Mutating a nanobody against a Rhodobacterales ANTAR domain-containing protein

An arginine on a target helix stands out at this site, with much of the starting nanobody's CDR2 loop gathered around it. The target is an ANTAR domain-containing protein from Rhodobacterales. However plausible they look, all structures and binding effects here are computed, not measured.

Target sequence: MAKEEELIRLERELVDTRNAAVAMILGMAEGIVSSPAGREELASGFEAAAKDADQVTKRLATLVSLALRNGGRC

Starting nanobody: EVQLVESGGGLVQPGGSLRLSCAASGFTISRVAMAWFRQAPGKEREFVAESIRDGDTRYGASVVGRFTMSRDDSKNTVYLQMNSLRAEDTAVYYCAALLSRGKFGATLYWGQGTLVTVSS

Co-folded model of the target and the binder:
Amino acid sequence: MAKEEELIRLERELVDTRNAAVAMILGMAEGIVSSPAGREELASGFEAAAKDADQVTKRLATLVSLALRNGGRC
Amino acid sequence: EVQLVESGGGLVQPGGSLRLSCAASGFTISRVAMAWFRQAPGKEREFVAESIRDGDTRYGASVVGRFTMSRDDSKNTVYLQMNSLRAEDTAVYYCAALLSRGKFGATLYWGQGTLVTVSS
Repeated sequence: MAKEEELIRLERELVDTRNAAVAMILGMAEGIVSSPAGREELASGFEAAAKDADQVTKRLATLVSLALRNGGRC
Repeated sequence: EVQLVESGGGLVQPGGSLRLSCAASGFTISRVAMAWFRQAPGKEREFVAESIRDGDTRYGASVVGRFTMSRDDSKNTVYLQMNSLRAEDTAVYYCAALLSRGKFGATLYWGQGTLVTVSS
């Protein structure tokens, strides 16, 4: 019971931490690129760099890439 | 404008099933990470499920094996199929989308929520 509640809390903290990291990476990316074409190029770069990585890295790279591609479209 | 509208909540008996819907407008869900969260009275908001892209779905430990998240791009809608419901699943369920907002990265956009009550 107490262990289950702790697991749920840790899961939320992991998701929150991961999303915060995505936001920070995007903040840095906005200092580097200023155009939709630049965002697409950077998004493709993240996916290519993570191609042979573990699942955690691939998921992070995917989240960053999706957010970069949606930045000029929302 | 971005909007997420949840529906399908209600009263259900333990062991029963419900399917929640989240209709999105102002953006196309096909290339957007979508998620479900829930919040029971007096508790912190809990991660339930996320779909980063079609076929890449992850669940919280308390619901894995019982809940299934899916997408219908033609209706711009995501779903949460909830089976084998328990009293502990009673909560307001929120749909969320991870969208870029201006110069400062990404944030979650939230729906208003739909109440699920699991009770005899």

Numbering is sequential along each chain and follows no antibody scheme. The central arginine is target R59, flanked by binder I52, D56 and R58. Mutations are always in the binder and are made on the working design, the best so far.

Design 1. R31S+L98R changes CDR1 and CDR3. The backbone of R31 hydrogen-bonds to target N70, and L98 grazes target N19 and L63. For this variant, the interface is predicted to bind worse. No reliable pose emerges, so new contacts cannot be read. Arginine may be awkward to bury beside a target leucine, but the two mutations are not separated.

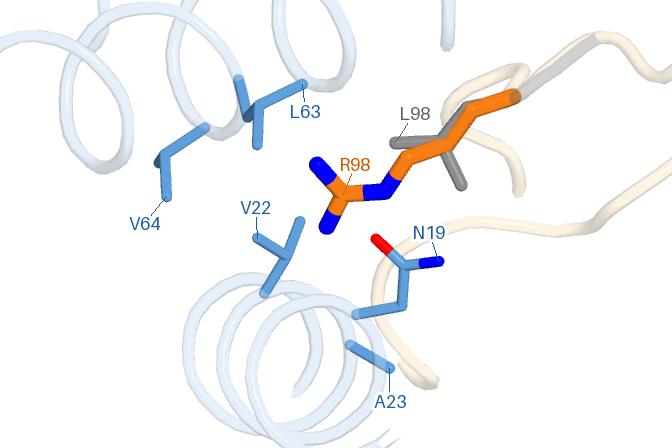
L98R is overlaid on the earlier pose near target N19, V22 and L63, with the old side chain gray, the new one orange and target residues blue. Throughout, dashed lines are the polar contacts of just the one model drawn; the text follows the consensus of the predictions, so the two can differ.

Design 2. V32Y+A33M+E50Q+I52E spans CDR1 and CDR2. V32 lightly touches target N70, and A33 target L63 and L66. E50 forms a salt bridge with target R18, while I52 rests against target R59, T62 and L63. Predicted status: affinity diminished versus the working design. The binder cannot be placed with confidence. Neutralizing E50 and putting a charge on a largely nonpolar patch are both plausible costs.

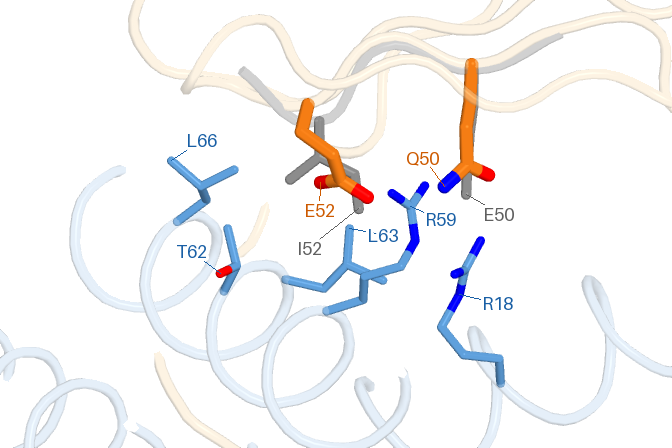
I52E and E50Q are overlaid on the earlier pose near target R18, R59, T62 and L63.

Design 3. V32P+A106G replaces two small residues. V32 skims target N70, and A106 in CDR3 skims target V22, A23 and L26. Against the working design, the variant loses on predicted affinity. Its pose is uncertain, and such faint original contacts explain little. Proline restricts a backbone and glycine loosens it, so altered loop shape is one possibility.

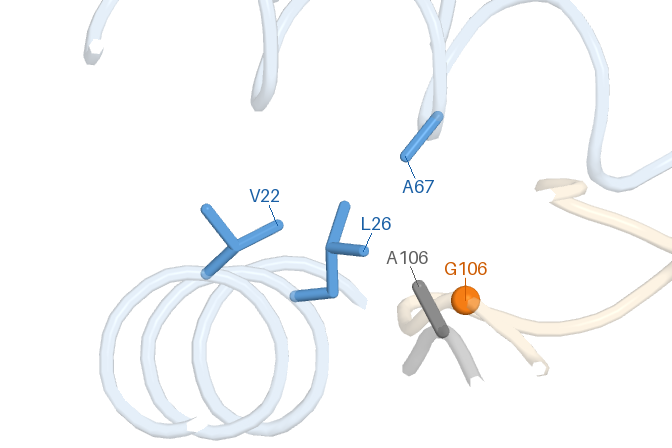
A106G is overlaid on the earlier pose beside target V22 and L26.

Design 4. R31Y+K103R alters R31, with its backbone bond to target N70, and CDR3's K103, which just reaches target G27 and E30. With this pair, the modelled association seems to hold. Y31 lies against target L66, R103 remains marginal, and binder A106 settles onto target A23. The added packing may only offset the missing hydrogen bond. The starting sequence remains the working design.

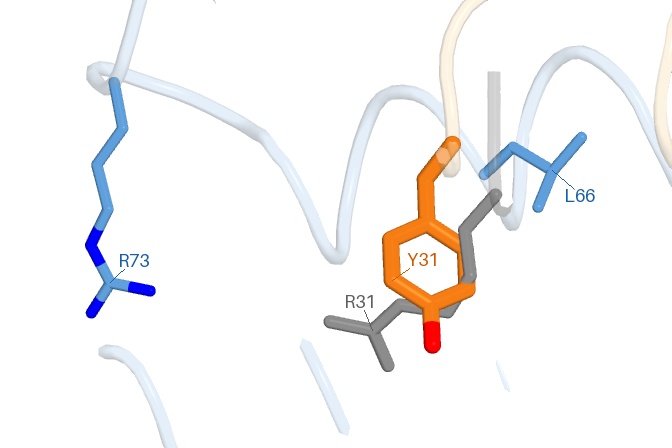
R31Y is shown with target L66 and R73.

Design 5. R31A+V32I+I52L+D56Q touches both sides of the CDR1 and CDR2 contact. R31 and V32 lie by target N70, I52 covers target R59, T62 and L63, and D56 pairs with target R59. Predicted binding goes down. No dependable pose results. Glutamine cannot supply aspartate's charge and leucine branches differently from isoleucine, though neither can be singled out.

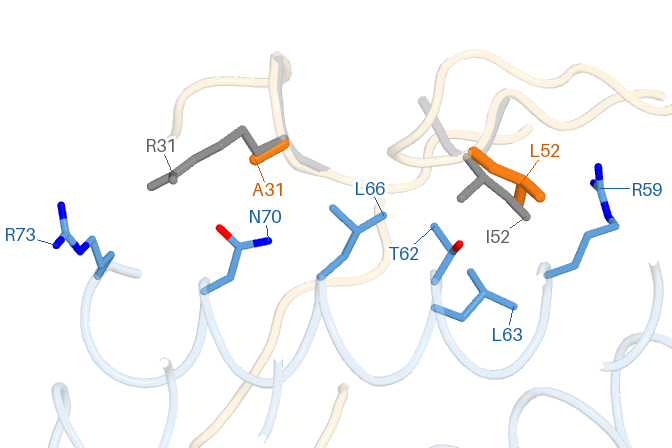
I52L and R31A are overlaid on the earlier pose near target R59, T62, L63 and N70.

Design 6. F104S+G105L moves bulk one step along CDR3. F104 brushes target A23 and E30, and G105 lies near target A23, L26, G27 and E30. For this variant, the interface is expected to bind worse. The docking is unresolved. Position 105 may lack room for leucine so close to the helix, or the loop may need the aromatic ring.

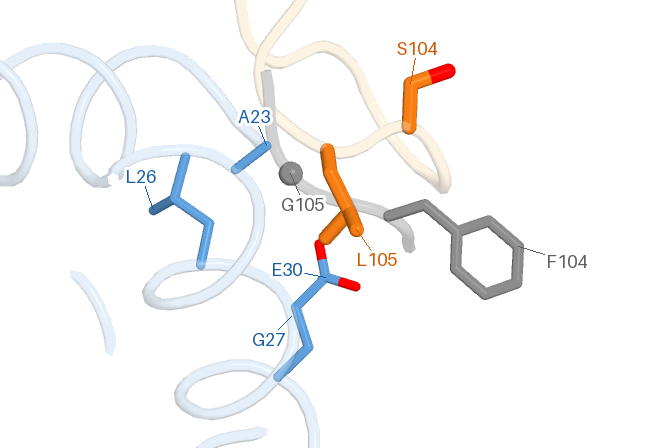
G105L and F104S are overlaid on the earlier pose near target A23, L26, G27 and E30.

Design 7. R31Y+S100R+K103R+L108W combines the pair from design 4 with two more CDR3 mutations. R31 bonds to target N70, S100 rests on target G71, K103 grazes target G27 and E30, and L108 grazes target N19. Predicted status: affinity greatly improved over the working design. The pose shifts. R100 extends along target L26, R73 and C74, forms a salt bridge with target E30 and hydrogen-bonds to the backbone of target G72. R103 also pairs with E30 and bonds to the backbone of target G27. W108 covers target V15, Y31 meets target N70, and binder F104 gains target M24. In the framework, R45 gains a backbone bond to target R12, while E44 loses its salt bridge there and E46 nears the like-charged target E11. Arginine's long arm and hydrogen-bonding tip seem well suited to bridging this helix and the target's terminal loop. Since R31Y+K103R alone ties, the gain probably needs S100R, L108W or both. All four mutations carry forward.

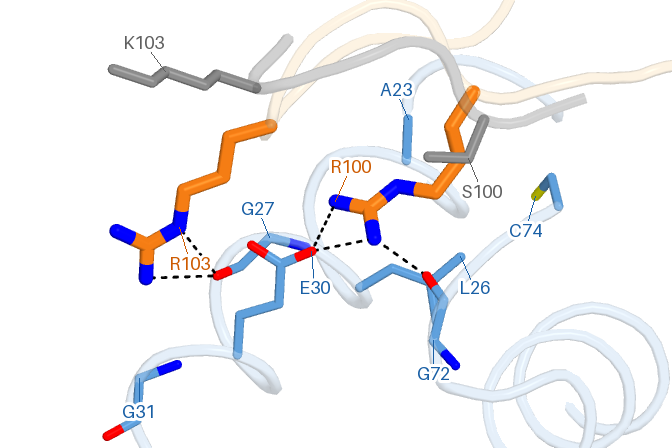
S100R and K103R are shown near target L26, G27, E30 and G72, with the old binder overlaid on the new pose.

Design 8. R58N+R100M removes two positive charges. R58 leans on target R59, close to the like charges of that residue and target R18. R100 links target E30 to the terminal loop. Against the working design, the variant loses heavily on predicted affinity. N58 still touches target R59, and M100 packs against target A23, L26, R73 and C74, but the salt bridge and the bond to target G72 disappear. Nonpolar length alone seems insufficient at 100, although R58N may share the cost.

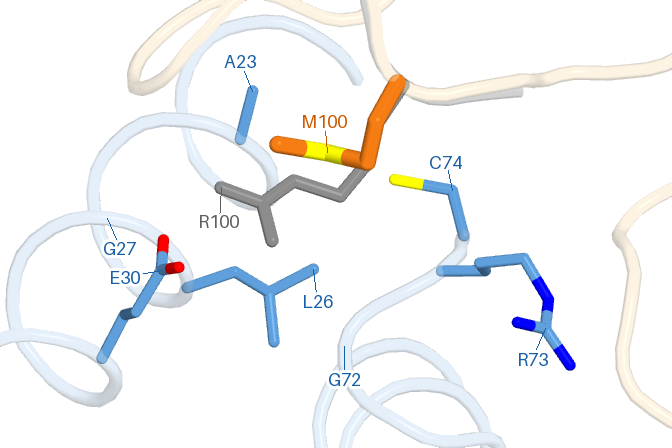
R100M is shown with target L26, E30, G72, R73 and C74.

Design 9. V32Y+D56R+L98R+G105A reaches all three loops. V32 is just in range of target C74, D56 pairs with target R59, L98 rests on target N19, and G105 skims target A23. With these mutations, the modelled association seems to deteriorate sharply. No trustworthy pose is found. Reversing the charge opposite R59 is an obvious suspect, but V32Y and L98R also appear in earlier weakened designs.

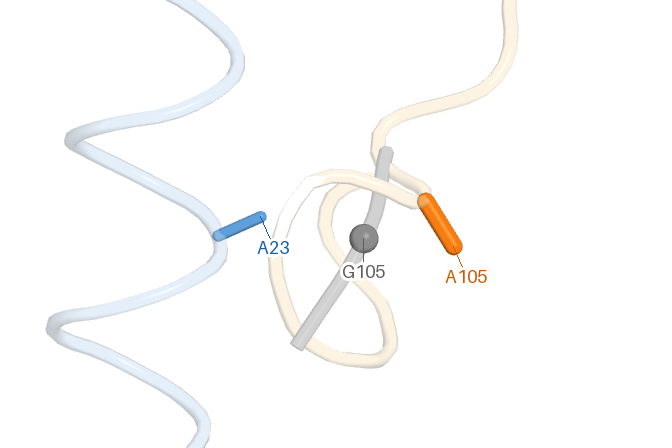
G105A is overlaid on the earlier pose beside target A23.

Design 10. V32A+D56F+L99E+A106R again changes D56, the partner of target R59. V32 and CDR3's L99 barely reach target C74, and A106 barely reaches target N19 and A23. Predicted binding falls steeply. The binder's position is left in doubt. The set removes a salt bridge and brings charges toward mostly nonpolar surface, either of which could matter.

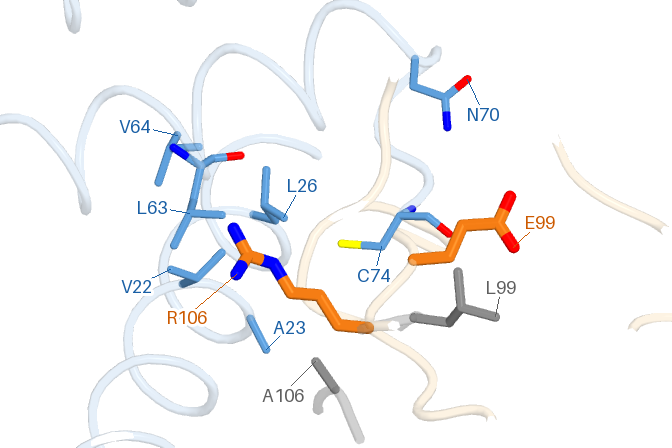
A106R and L99E are overlaid on the earlier pose near target V22, A23, L26 and C74.

Design 11. A33T+E50G changes A33, in slight contact with target L63, and E50, the partner of target R18. For this variant, the interface is predicted to bind far worse. There is no convincing pose. Glycine leaves R18 without that countercharge, a likely cost, though threonine could also crowd position 33.

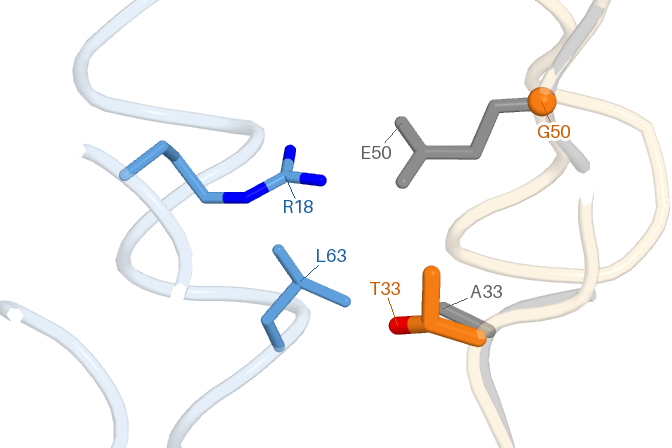
A33T and E50G are overlaid on the earlier pose with target R18 and L63.

Design 12. T57F+R58W+L98W+R103H introduces four rings. T57 grazes target R59, R58 leans on it, L98 meets target N19, and R103 engages target G27 and E30. Predicted status: affinity greatly diminished versus the working design. W98 spreads over target D16, N19 and A20 and bonds to the N19 backbone, while binder W108 bonds to D16. However, F57 makes no stable contact, W58 and H103 barely reach the target, and binder R53 loses its salt bridge with target E47. The new contacts apparently cannot repay the lost ones.

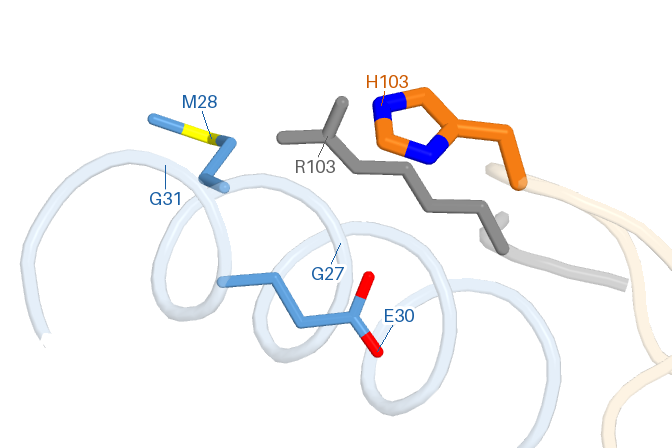
R103H is shown with target G27, M28, E30 and G31.

Design 13. G105S+A106L enlarges two CDR3 neighbors. Both lightly touch target A23, and A106 also skims target N19. Against the working design, the variant wins on predicted affinity. L106 packs against target V22, A23 and C74, and binder V32 closes onto C74, while S105 stays peripheral. Binder R103 gives up its salt bridge with target E30, and F104 its packing on target M28. Leucine plausibly fills nonpolar space that alanine leaves open, though it is not tested alone. Both mutations carry forward.

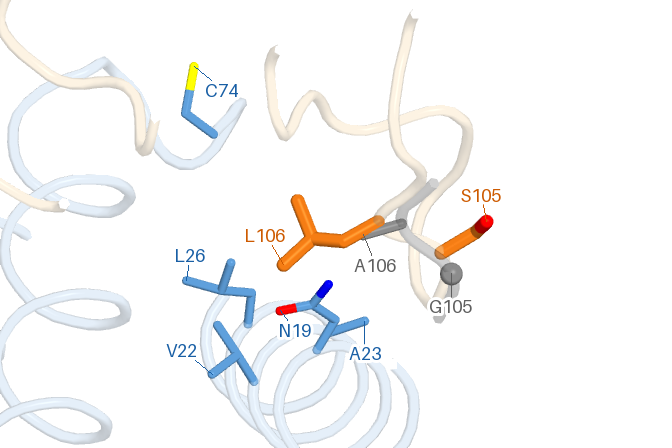
A106L and G105S are shown with target N19, V22, A23 and C74.

Design 14. L98M+S105T makes two conservative changes. L98 rests on target N19, and S105 grazes target A23. With this pair, the modelled association seems to deteriorate. M98 and T105 keep the same partners, so the contacts do not explain the loss.

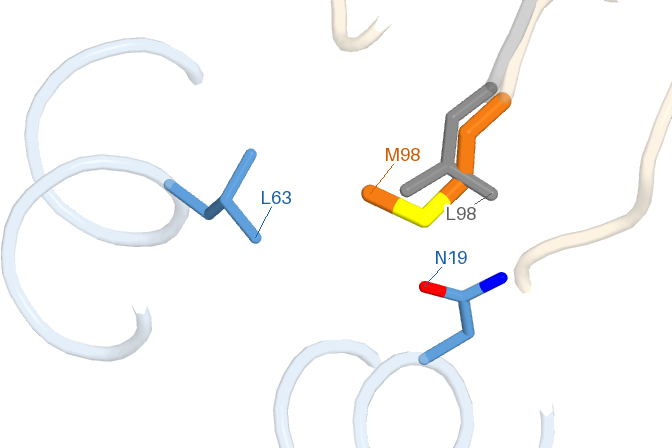
L98M is shown with target N19 and L63.

Design 15. E50Y+F104Y places tyrosines in CDR2 and CDR3. E50 pairs with target R18, and F104 lies on target M24 and G27. Predicted binding drops a long way. Y104 preserves those contacts, whereas Y50 trades the salt bridge for packing on target L63. Every replacement of E50 has accompanied a decline, suggesting that its charge matters, although none is isolated.

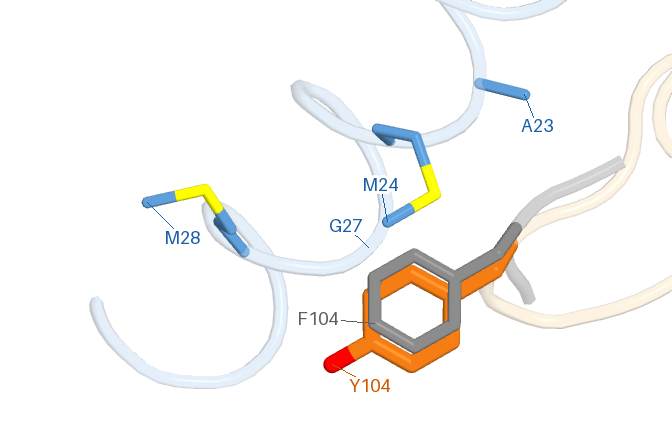
F104Y is shown with target A23, M24, G27 and M28.

Design 16. Y31L+D56F+R103H+L106N alters four contacting residues. Y31 lies on target L66 and N70, D56 pairs with target R59, R103 bonds to target G27, and L106 covers target V22, A23 and C74. For this variant, the interface is expected to bind far worse. No pose is credible. Losing a salt bridge and making position 106 polar could both contribute.

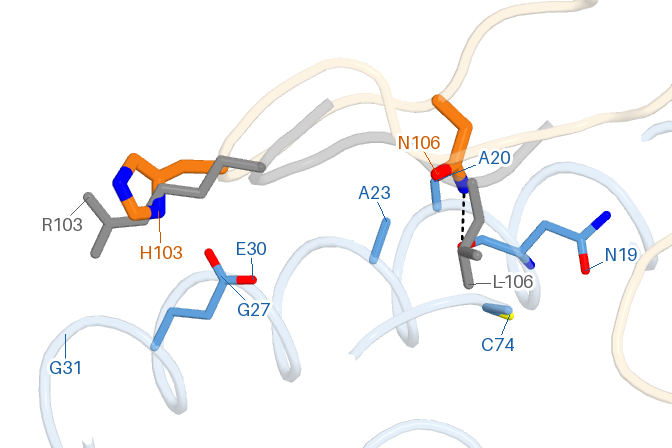
L106N and R103H are overlaid on the earlier pose near target A23, G27, E30 and C74.

Design 13 is the best overall, carrying R31Y+S100R+K103R+G105S+A106L+L108W. Its interface is confidently modelled, and its predicted binding is far better than the start's.

Final nanobody: EVQLVESGGGLVQPGGSLRLSCAASGFTISYVAMAWFRQAPGKEREFVAESIRDGDTRYGASVVGRFTMSRDDSKNTVYLQMNSLRAEDTAVYYCAALLRRGRFSLTWYWGQGTLVTVSS

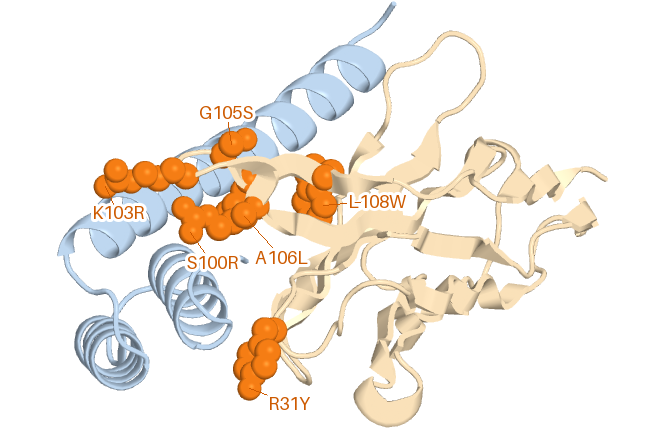
The final complex shows the target in pale blue, the binder in pale orange and side chains differing from the start as orange spheres.

The predictions favor a binder that matches this target's charges and covers the nonpolar surface between them. In CDR2, that means acids at 50 and 56 for target R18 and R59, isoleucine at 52 against target T62 and L63, and R53 facing target E47. In CDR3, they favor arginine at 100 for target E30 and the G72 backbone, with R103 reaching the target G27 backbone. Binder F104 on target M24, L106 on target V22, A23 and C74, and W108 beside framework F47 on target V15 supply nonpolar packing, while Y31 covers target L66 and N70.

The predictions disfavor removing the CDR2 acids or the charge at 100, replacing L98, adding bulk beyond serine at 105, and putting polar or charged side chains at 106. Because every design combines mutations, these preferences for individual positions remain inferences.